Mutating a minibinder against a Lutibacter head-tail connector protein

The surface this binder covers on the Lutibacter head-tail connector protein is a helical face with an extended loop alongside. The helices expose hydrophobic side chains bordered by polar and charged ones, and the loop offers stretches of open backbone. The structures are all generated by computer, and every effect on binding is predicted from those modelled interfaces rather than measured.

Target sequence: MAVYIFKQAHPSPTLISLVDAGKQLKFEKDWEVADELNEKSLVEVYIQAAIKAAENYIGLSINQAKFKLTTNQFTNNLAFTRGPISAIESITYKDEAGDVQTLDNSLYELRPLDRYQQELFFENFDELPTVISGVSNAVTINITTGYGAADELPEDIRSAIYLIMTSLYENRQDSVEKLPKASTVLLQPYRIY

Starting binder, 63 residues: SEFIVVEETINEDGTPKLNIDLDDLDLSEDDFIVVKLLSKDPNGKPRYALVSKKNGKWTIELL

Here is the predicted structure of the unmutated complex.
């Protein structure tokens, strides 16, 4: 059984800069004036709301997030549905004595499962160490998901985020409750069913 | 104001809970709303949350 632990204390890389957001919004004030009027902080909120709305629509990470997966045994070809995985940080296991050991990272790799998902693959699966029996967290897999830099973000996702952000900015008196149609068209190829 | 303002509390599992009846928001699947929190961030700035509905379940994301 896999258990996911979402850790939100670590900041994600900036994927959408205020400069680029300002160009998209045709923002005519400089950011010093915008800060004094609390407009800068509100634009920052709308950027993050747009990213999270896009993530919820597609079912994939856009901002980086860290997860801990636990299983009772090594599992080959374990698929992740919260791609993209930017890194497997570590795999650890409890040996038969219950002591935590770190698996050599040469023993596993990420393999493409489809366009936006990967699977964990162990080359010599049958030669992996014996883990403690009867323990639900005998194996722990630590991963980072999402995009690590602004230039890694697909342009259609970026454009969808801009559309959502712009809709939020233009409709502040009536909170946006529906994704713009153009944004869902751009996001649809990424959507996990 | 132009945002619905809500009080945030913490569920027993550490996840956020909003002091509002979420069914009153009448959100459709995949729709969302941004709400303003009563609390401030460490710098004294307003805090916000995104409330959305996915697969019939409510999600709350602190912004």

Initially, the binder's Phe3 and Tyr48 lie against the target's Leu42, its Phe32 reaches between helices and loop, and its Leu50 and Glu61 meet the target's Lys52. Each mutant is built on, and compared with, the best design so far, which I call the incumbent. Mutated positions are always the binder's.

Were the binder to take on Phe32 to Thr and Glu61 to Arg, the predicted result would be a large loss of binding. Phe32 rests on the target's Ala53, Leu168 and Leu179, while Glu61 forms a salt bridge with its Lys52. The mutant has no reliable docking, plausibly because threonine fills less space and arginine faces a like charge.

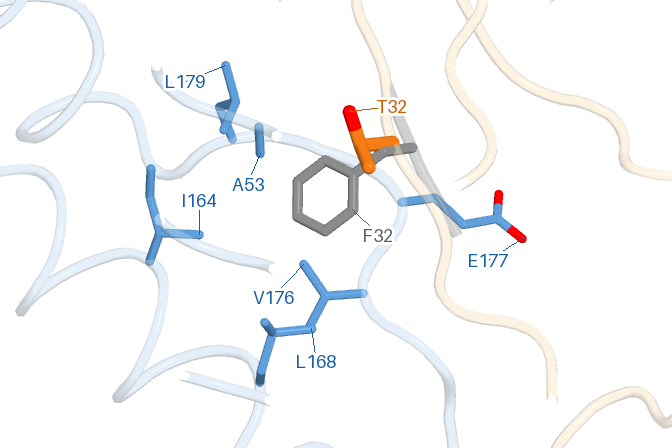
Phe32 to Thr, overlaid on the earlier pose near target Ala53, Leu168 and Leu179, with the old side chain gray, the new one orange and target residues blue. Here and below, any dashes link polar atoms that lie close in one sampled model; some don't hold up in repeat predictions, and the text doesn't count them.

Asp31 to Asn with Leu50 to Lys is likely, relative to the incumbent, to be severely detrimental to binding. Asp31 only grazes the target's Glu177 and Lys178, whereas Leu50 leans on its Lys52. No convincing complex forms. I suspect the new lysine, which would bring two positive charges together, though the pair cannot be separated.

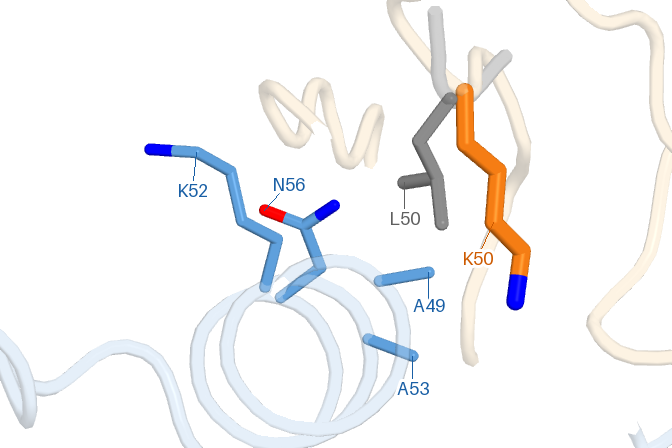
Leu50 to Lys, overlaid on the earlier pose beside target Ala49, Lys52 and Ala53.

For the mutant with Leu50 to Phe and Lys53 to Arg, binding probably improves. Where leucine reaches only the target's Lys52, the ring also covers its Ala49 and Ala53. Small alanines leave room on a helix for a broad, flat side chain, which seems the likelier explanation, since binder position 53 makes no lasting contact either way. Both mutations pass into the new incumbent.

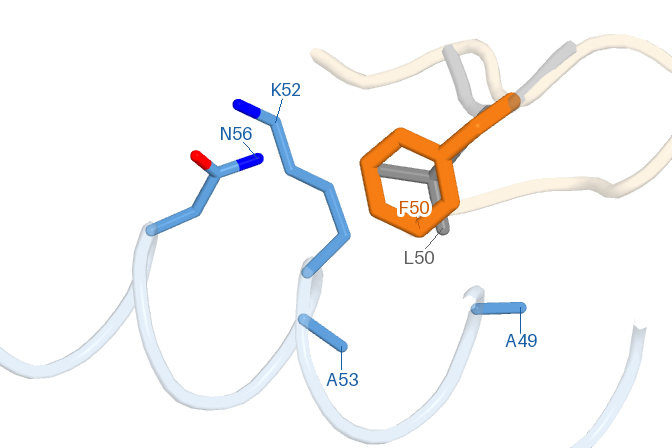
Leu50 to Phe, with target Ala49, Lys52, Ala53 and Asn56.

After Phe3 to Ile and Val35 to Glu, predicted affinity is much lower. Phe3 sits on the target's Leu42 and Tyr46, Val35 has no persistent contact, and the mutant finds no dependable pose. Isoleucine may replace the ring poorly, or a charge at position 35 may disturb the binder's strand.

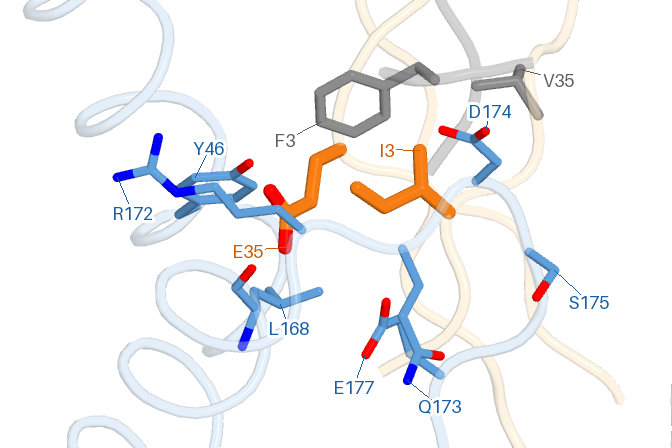
Phe3 to Ile and Val35 to Glu, overlaid on the earlier pose near target Tyr46, Leu168 and Arg172.

Introducing Phe3 to Tyr and Ile4 to Pro would be expected to weaken binding. The tyrosine keeps the target's Tyr46 but trades Leu42 for Arg172, and proline gives up Ile4's contact with the target's Asp174. The binder's Phe32 also slips off target Ile164 and Leu179. The binder's N-terminus apparently seats less well, through either mutation or both.

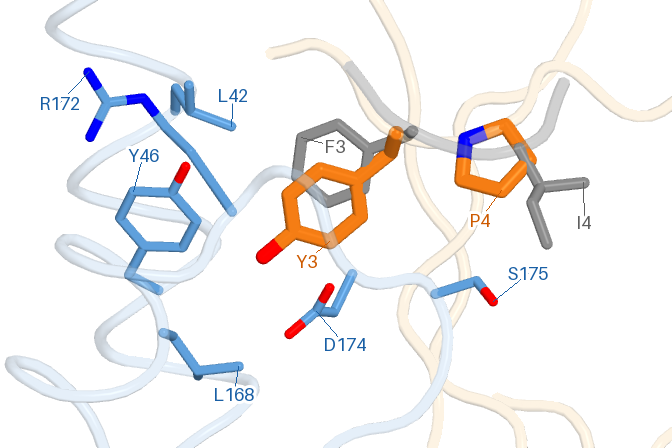
Phe3 to Tyr and Ile4 to Pro, with target Leu42, Tyr46, Arg172 and Asp174.

Asp30 to Met together with Phe32 to Ser is likely to be very damaging to binding. Asp30 lies against the target's Tyr57 and pairs with its Arg191. Methionine cannot make that salt bridge, and serine offers almost nothing to the hydrophobic patch under Phe32. Either could explain why the mutant has no credible docking.

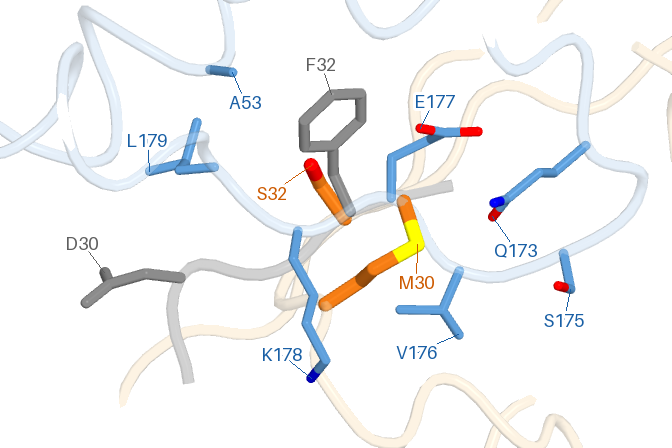
Phe32 to Ser and Asp30 to Met, overlaid on the earlier pose near target Ala53, Glu177 and Leu179.

With Asp31 to Gly and Ser52 to Pro, binding probably persists about unchanged. Asp31's salt bridge to the target's Lys178 goes, as do Ser52's hydrogen bond to its Asn56 and Asp30's bridge to its Arg191. The binder's Ser28, however, now bonds to the backbone of target Glu177, which may compensate. These polar links look replaceable, and the incumbent stands.

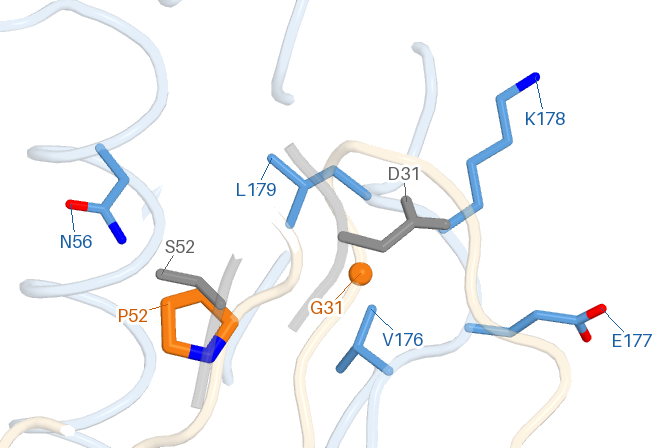
Asp31 to Gly and Ser52 to Pro, with target Asn56, Glu177 and Lys178.

After Phe3 to Pro and Phe50 to Leu, modelled affinity is lower. Proline still touches the target's Leu42 and Tyr46, but leucine retreats to Lys52 alone, uncovering Ala49 and Ala53. That fits a preference for the ring at position 50, although the binder's Lys45 also loses its bonds to target Asp35 and Asn38, and the proline may share the cost.

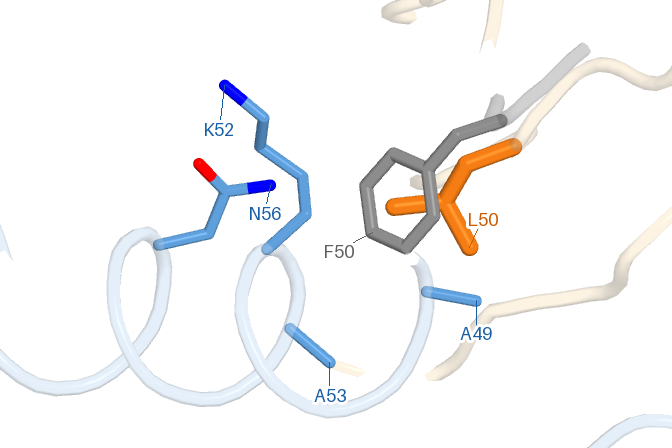
Phe50 to Leu, with target Ala49, Lys52 and Ala53.

Were the binder to adopt Phe32 to His and Leu63 to Ile, we would expect a steep loss of binding. No trustworthy pose emerges. Histidine is a smaller, more polar ring, probably ill suited to the target's Ile164, Leu168 and Leu179. Isoleucine's branching could also spoil the fit that Leu63 has against target Val45, Gln48 and Ala49.

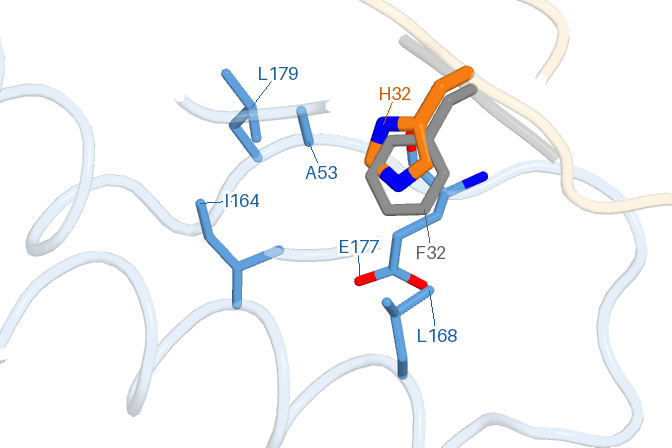
Phe32 to His, with target Ala53, Ile164, Leu168 and Leu179.

Lys17 to Glu with Val34 to Ile is likely to benefit binding. Position 17 stays off the interface. Valine merely brushes the target's Val45 and Ala49, whereas isoleucine, one carbon larger, settles against its Tyr46, Ala49 and Leu168. I infer that it fills a hydrophobic gap, even though Phe32 loses touch with target Ile164 and Leu179. This mutant becomes the incumbent.

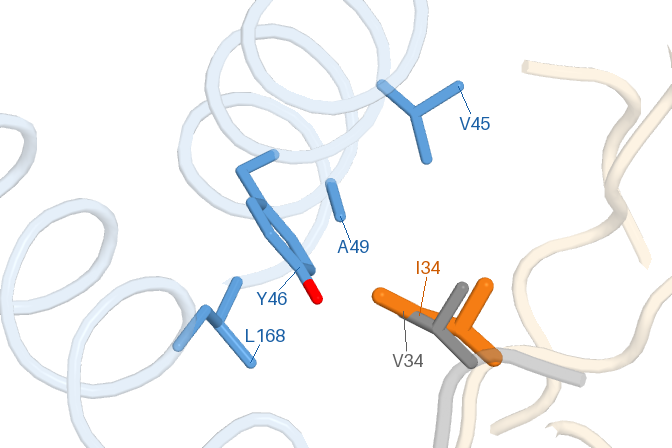
Val34 to Ile, with target Val45, Tyr46, Ala49 and Leu168.

For the mutant carrying Phe32 to Val and Tyr48 to Phe, binding probably deteriorates sharply. The binder shifts: residue 32 leaves the target's Ala53 and Leu168 for Asn56, Tyr57 and Leu179, and its backbone hydrogen bond moves from target Glu177 to Leu179. Phe48 adds target Tyr46 and Ala49 to its contact with Val45, but Phe3 loses Leu42 and Tyr46. A large ring at position 32 may be what holds the binder in register.

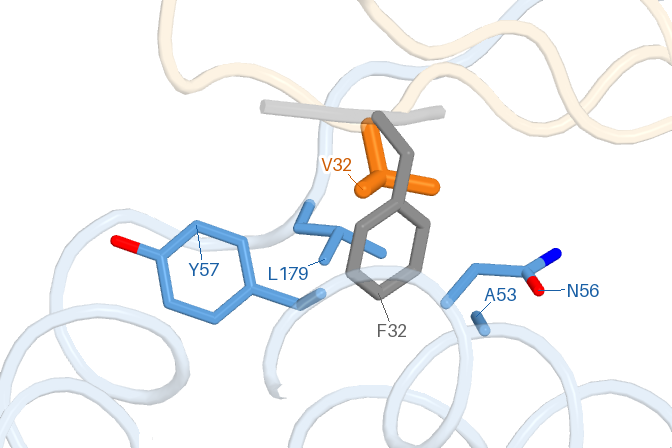
Phe32 to Val, with the old binder overlaid on the new pose near target Asn56, Tyr57 and Leu179.

After Phe32 to Asn and Asn55 to Leu, computed affinity is far lower, and the binder has no well-defined position. Since Asn55 has no regular contact with the target, suspicion falls on position 32, where a short amide replaces the ring lying on target Ala53 and Leu168.

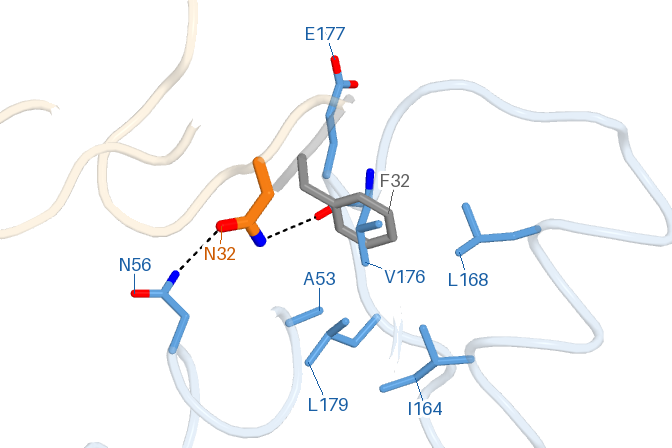
Phe32 to Asn, with target Ala53, Leu168 and Glu177.

Making Arg53 to Glu and Leu62 to His would leave predicted binding essentially as it is. Position 53 stays clear of the target with either charge, and position 62 only skims the target's Lys52 as either residue. With so little engagement, indifference makes sense, and neither mutation is kept.

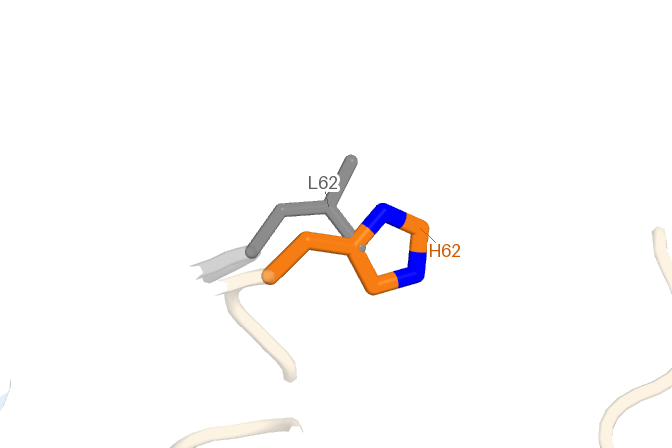
Leu62 to His, with no target residue near enough to draw.

Glu2 to Asp with Leu25 to Tyr is likely, against the incumbent, to favor binding. Before and after, position 2 only grazes the target's loop around Asp174, and position 25 its Val176. The binder's Ile33 gains a contact with Val176, but the contacts do not really explain the improvement. Both mutations are carried forward.

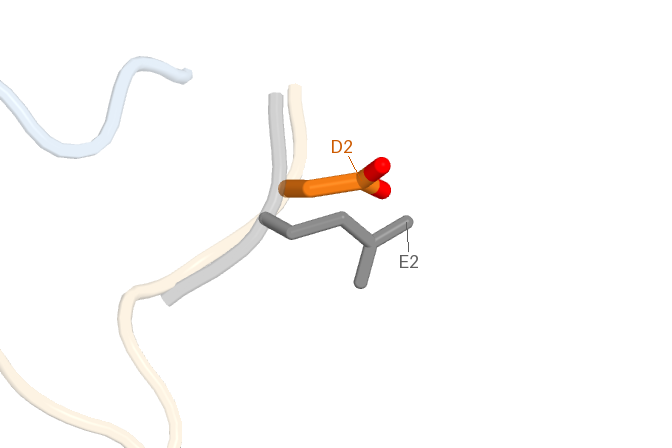
Glu2 to Asp, with no target residue within drawing range.

With Ser1 to Thr and Phe50 to Asn, binding probably falls off drastically. Ser1 has no stable contact to lose, while Phe50 covers the target's Ala49, Lys52 and Ala53. The lack of a believable complex most plausibly reflects a small polar group on that largely nonpolar surface.

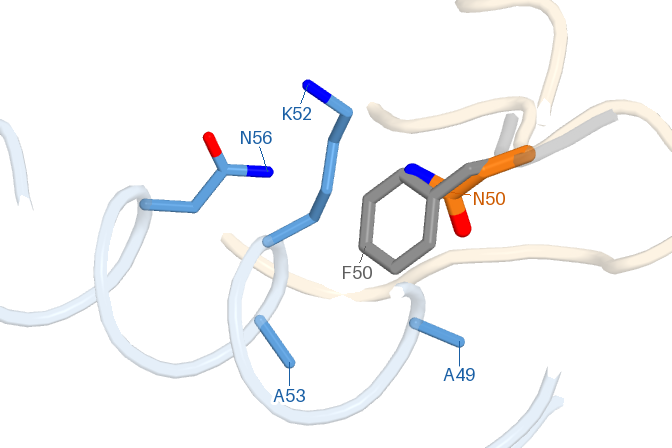
Phe50 to Asn, overlaid on the earlier pose beside target Ala49, Lys52 and Ala53.

After Phe50 to Met and Leu63 to Lys, expected affinity is much lower, again without a secure pose. Methionine is hydrophobic but lacks the ring's flat face, and lysine puts a positive charge where Leu63 meets the target's Gln48, Ala49 and Lys52. As leucine at position 50 still allows docking, the lysine may bear much of the blame.

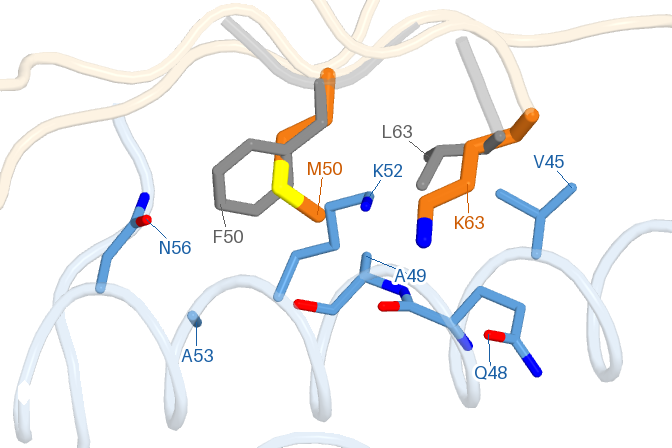
Leu63 to Lys and Phe50 to Met, overlaid on the earlier pose near target Gln48, Ala49 and Lys52.

Were the binder to take on Ile34 to Thr and Leu62 to Phe, the modelled outcome would be a major loss of binding. Threonine hydrogen-bonds to the target's Glu177 but abandons Tyr46, Ala49 and Leu168, and position 62 loses its faint touch on target Lys52. The binder's Tyr48 also leaves target Leu42. The new hydrogen bond seems a poor exchange for hydrophobic packing.

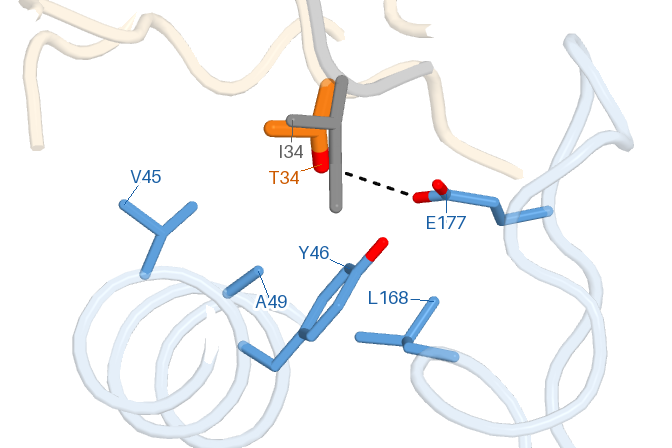
Ile34 to Thr, with target Tyr46, Ala49, Leu168 and Glu177.

Phe32 to Tyr with Trp58 to Glu is likely to be beneficial for binding. Tyrosine preserves the packing on target Ala53, Leu168 and Glu177, along with the backbone bond to Glu177, and position 58 remains off the interface. Elsewhere, the backbone at binder Ser1 and Asp2 bonds to target Arg172, and Tyr25 settles on target Val176. These additions may account for the gain, though neither mutation can claim it alone. Both are kept.

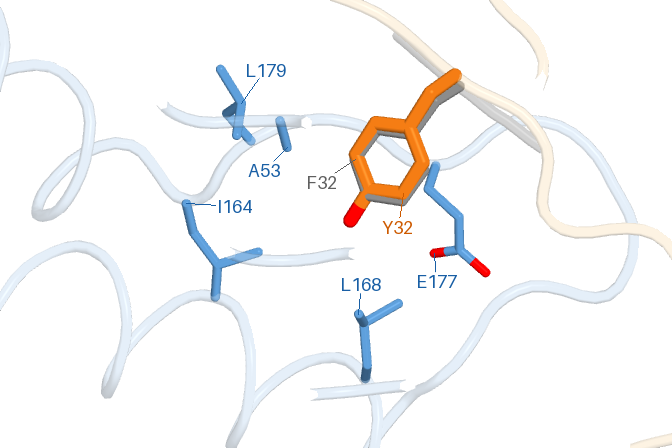
Phe32 to Tyr, with target Ala53, Leu168 and Glu177.

That mutant is the best overall, predicted to bind far better than the starting design. It carries Glu2 to Asp, Lys17 to Glu, Leu25 to Tyr, Phe32 to Tyr, Val34 to Ile, Leu50 to Phe, Lys53 to Arg and Trp58 to Glu.

Final binder: SDFIVVEETINEDGTPELNIDLDDYDLSEDDYIIVKLLSKDPNGKPRYAFVSRKNGKETIELL

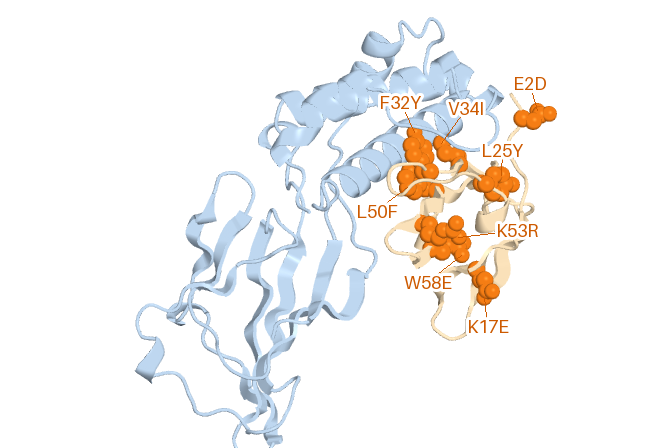
The final complex, with the target pale blue, the binder pale orange and side chains that differ from the start as orange spheres.

What the predictions favor on this target, allowing that mutations always come in pairs, is close hydrophobic packing across the helices. Binder position 32 wants a large aromatic, Phe or Tyr, over target Ala53 and Leu168, with its backbone bonded to Glu177. Position 50 does best with Phe across target Ala49, Lys52 and Ala53, and position 34 with Ile against target Tyr46, Ala49 and Leu168. Phe3 and Leu63 are worth retaining at the edges, as is probably Glu61 opposite target Lys52, while the polar contacts of binder positions 31 and 52 appear negotiable. The things to avoid are smaller side chains at position 32, short polar ones at 34 or 50, and positive charge facing the target's Lys52.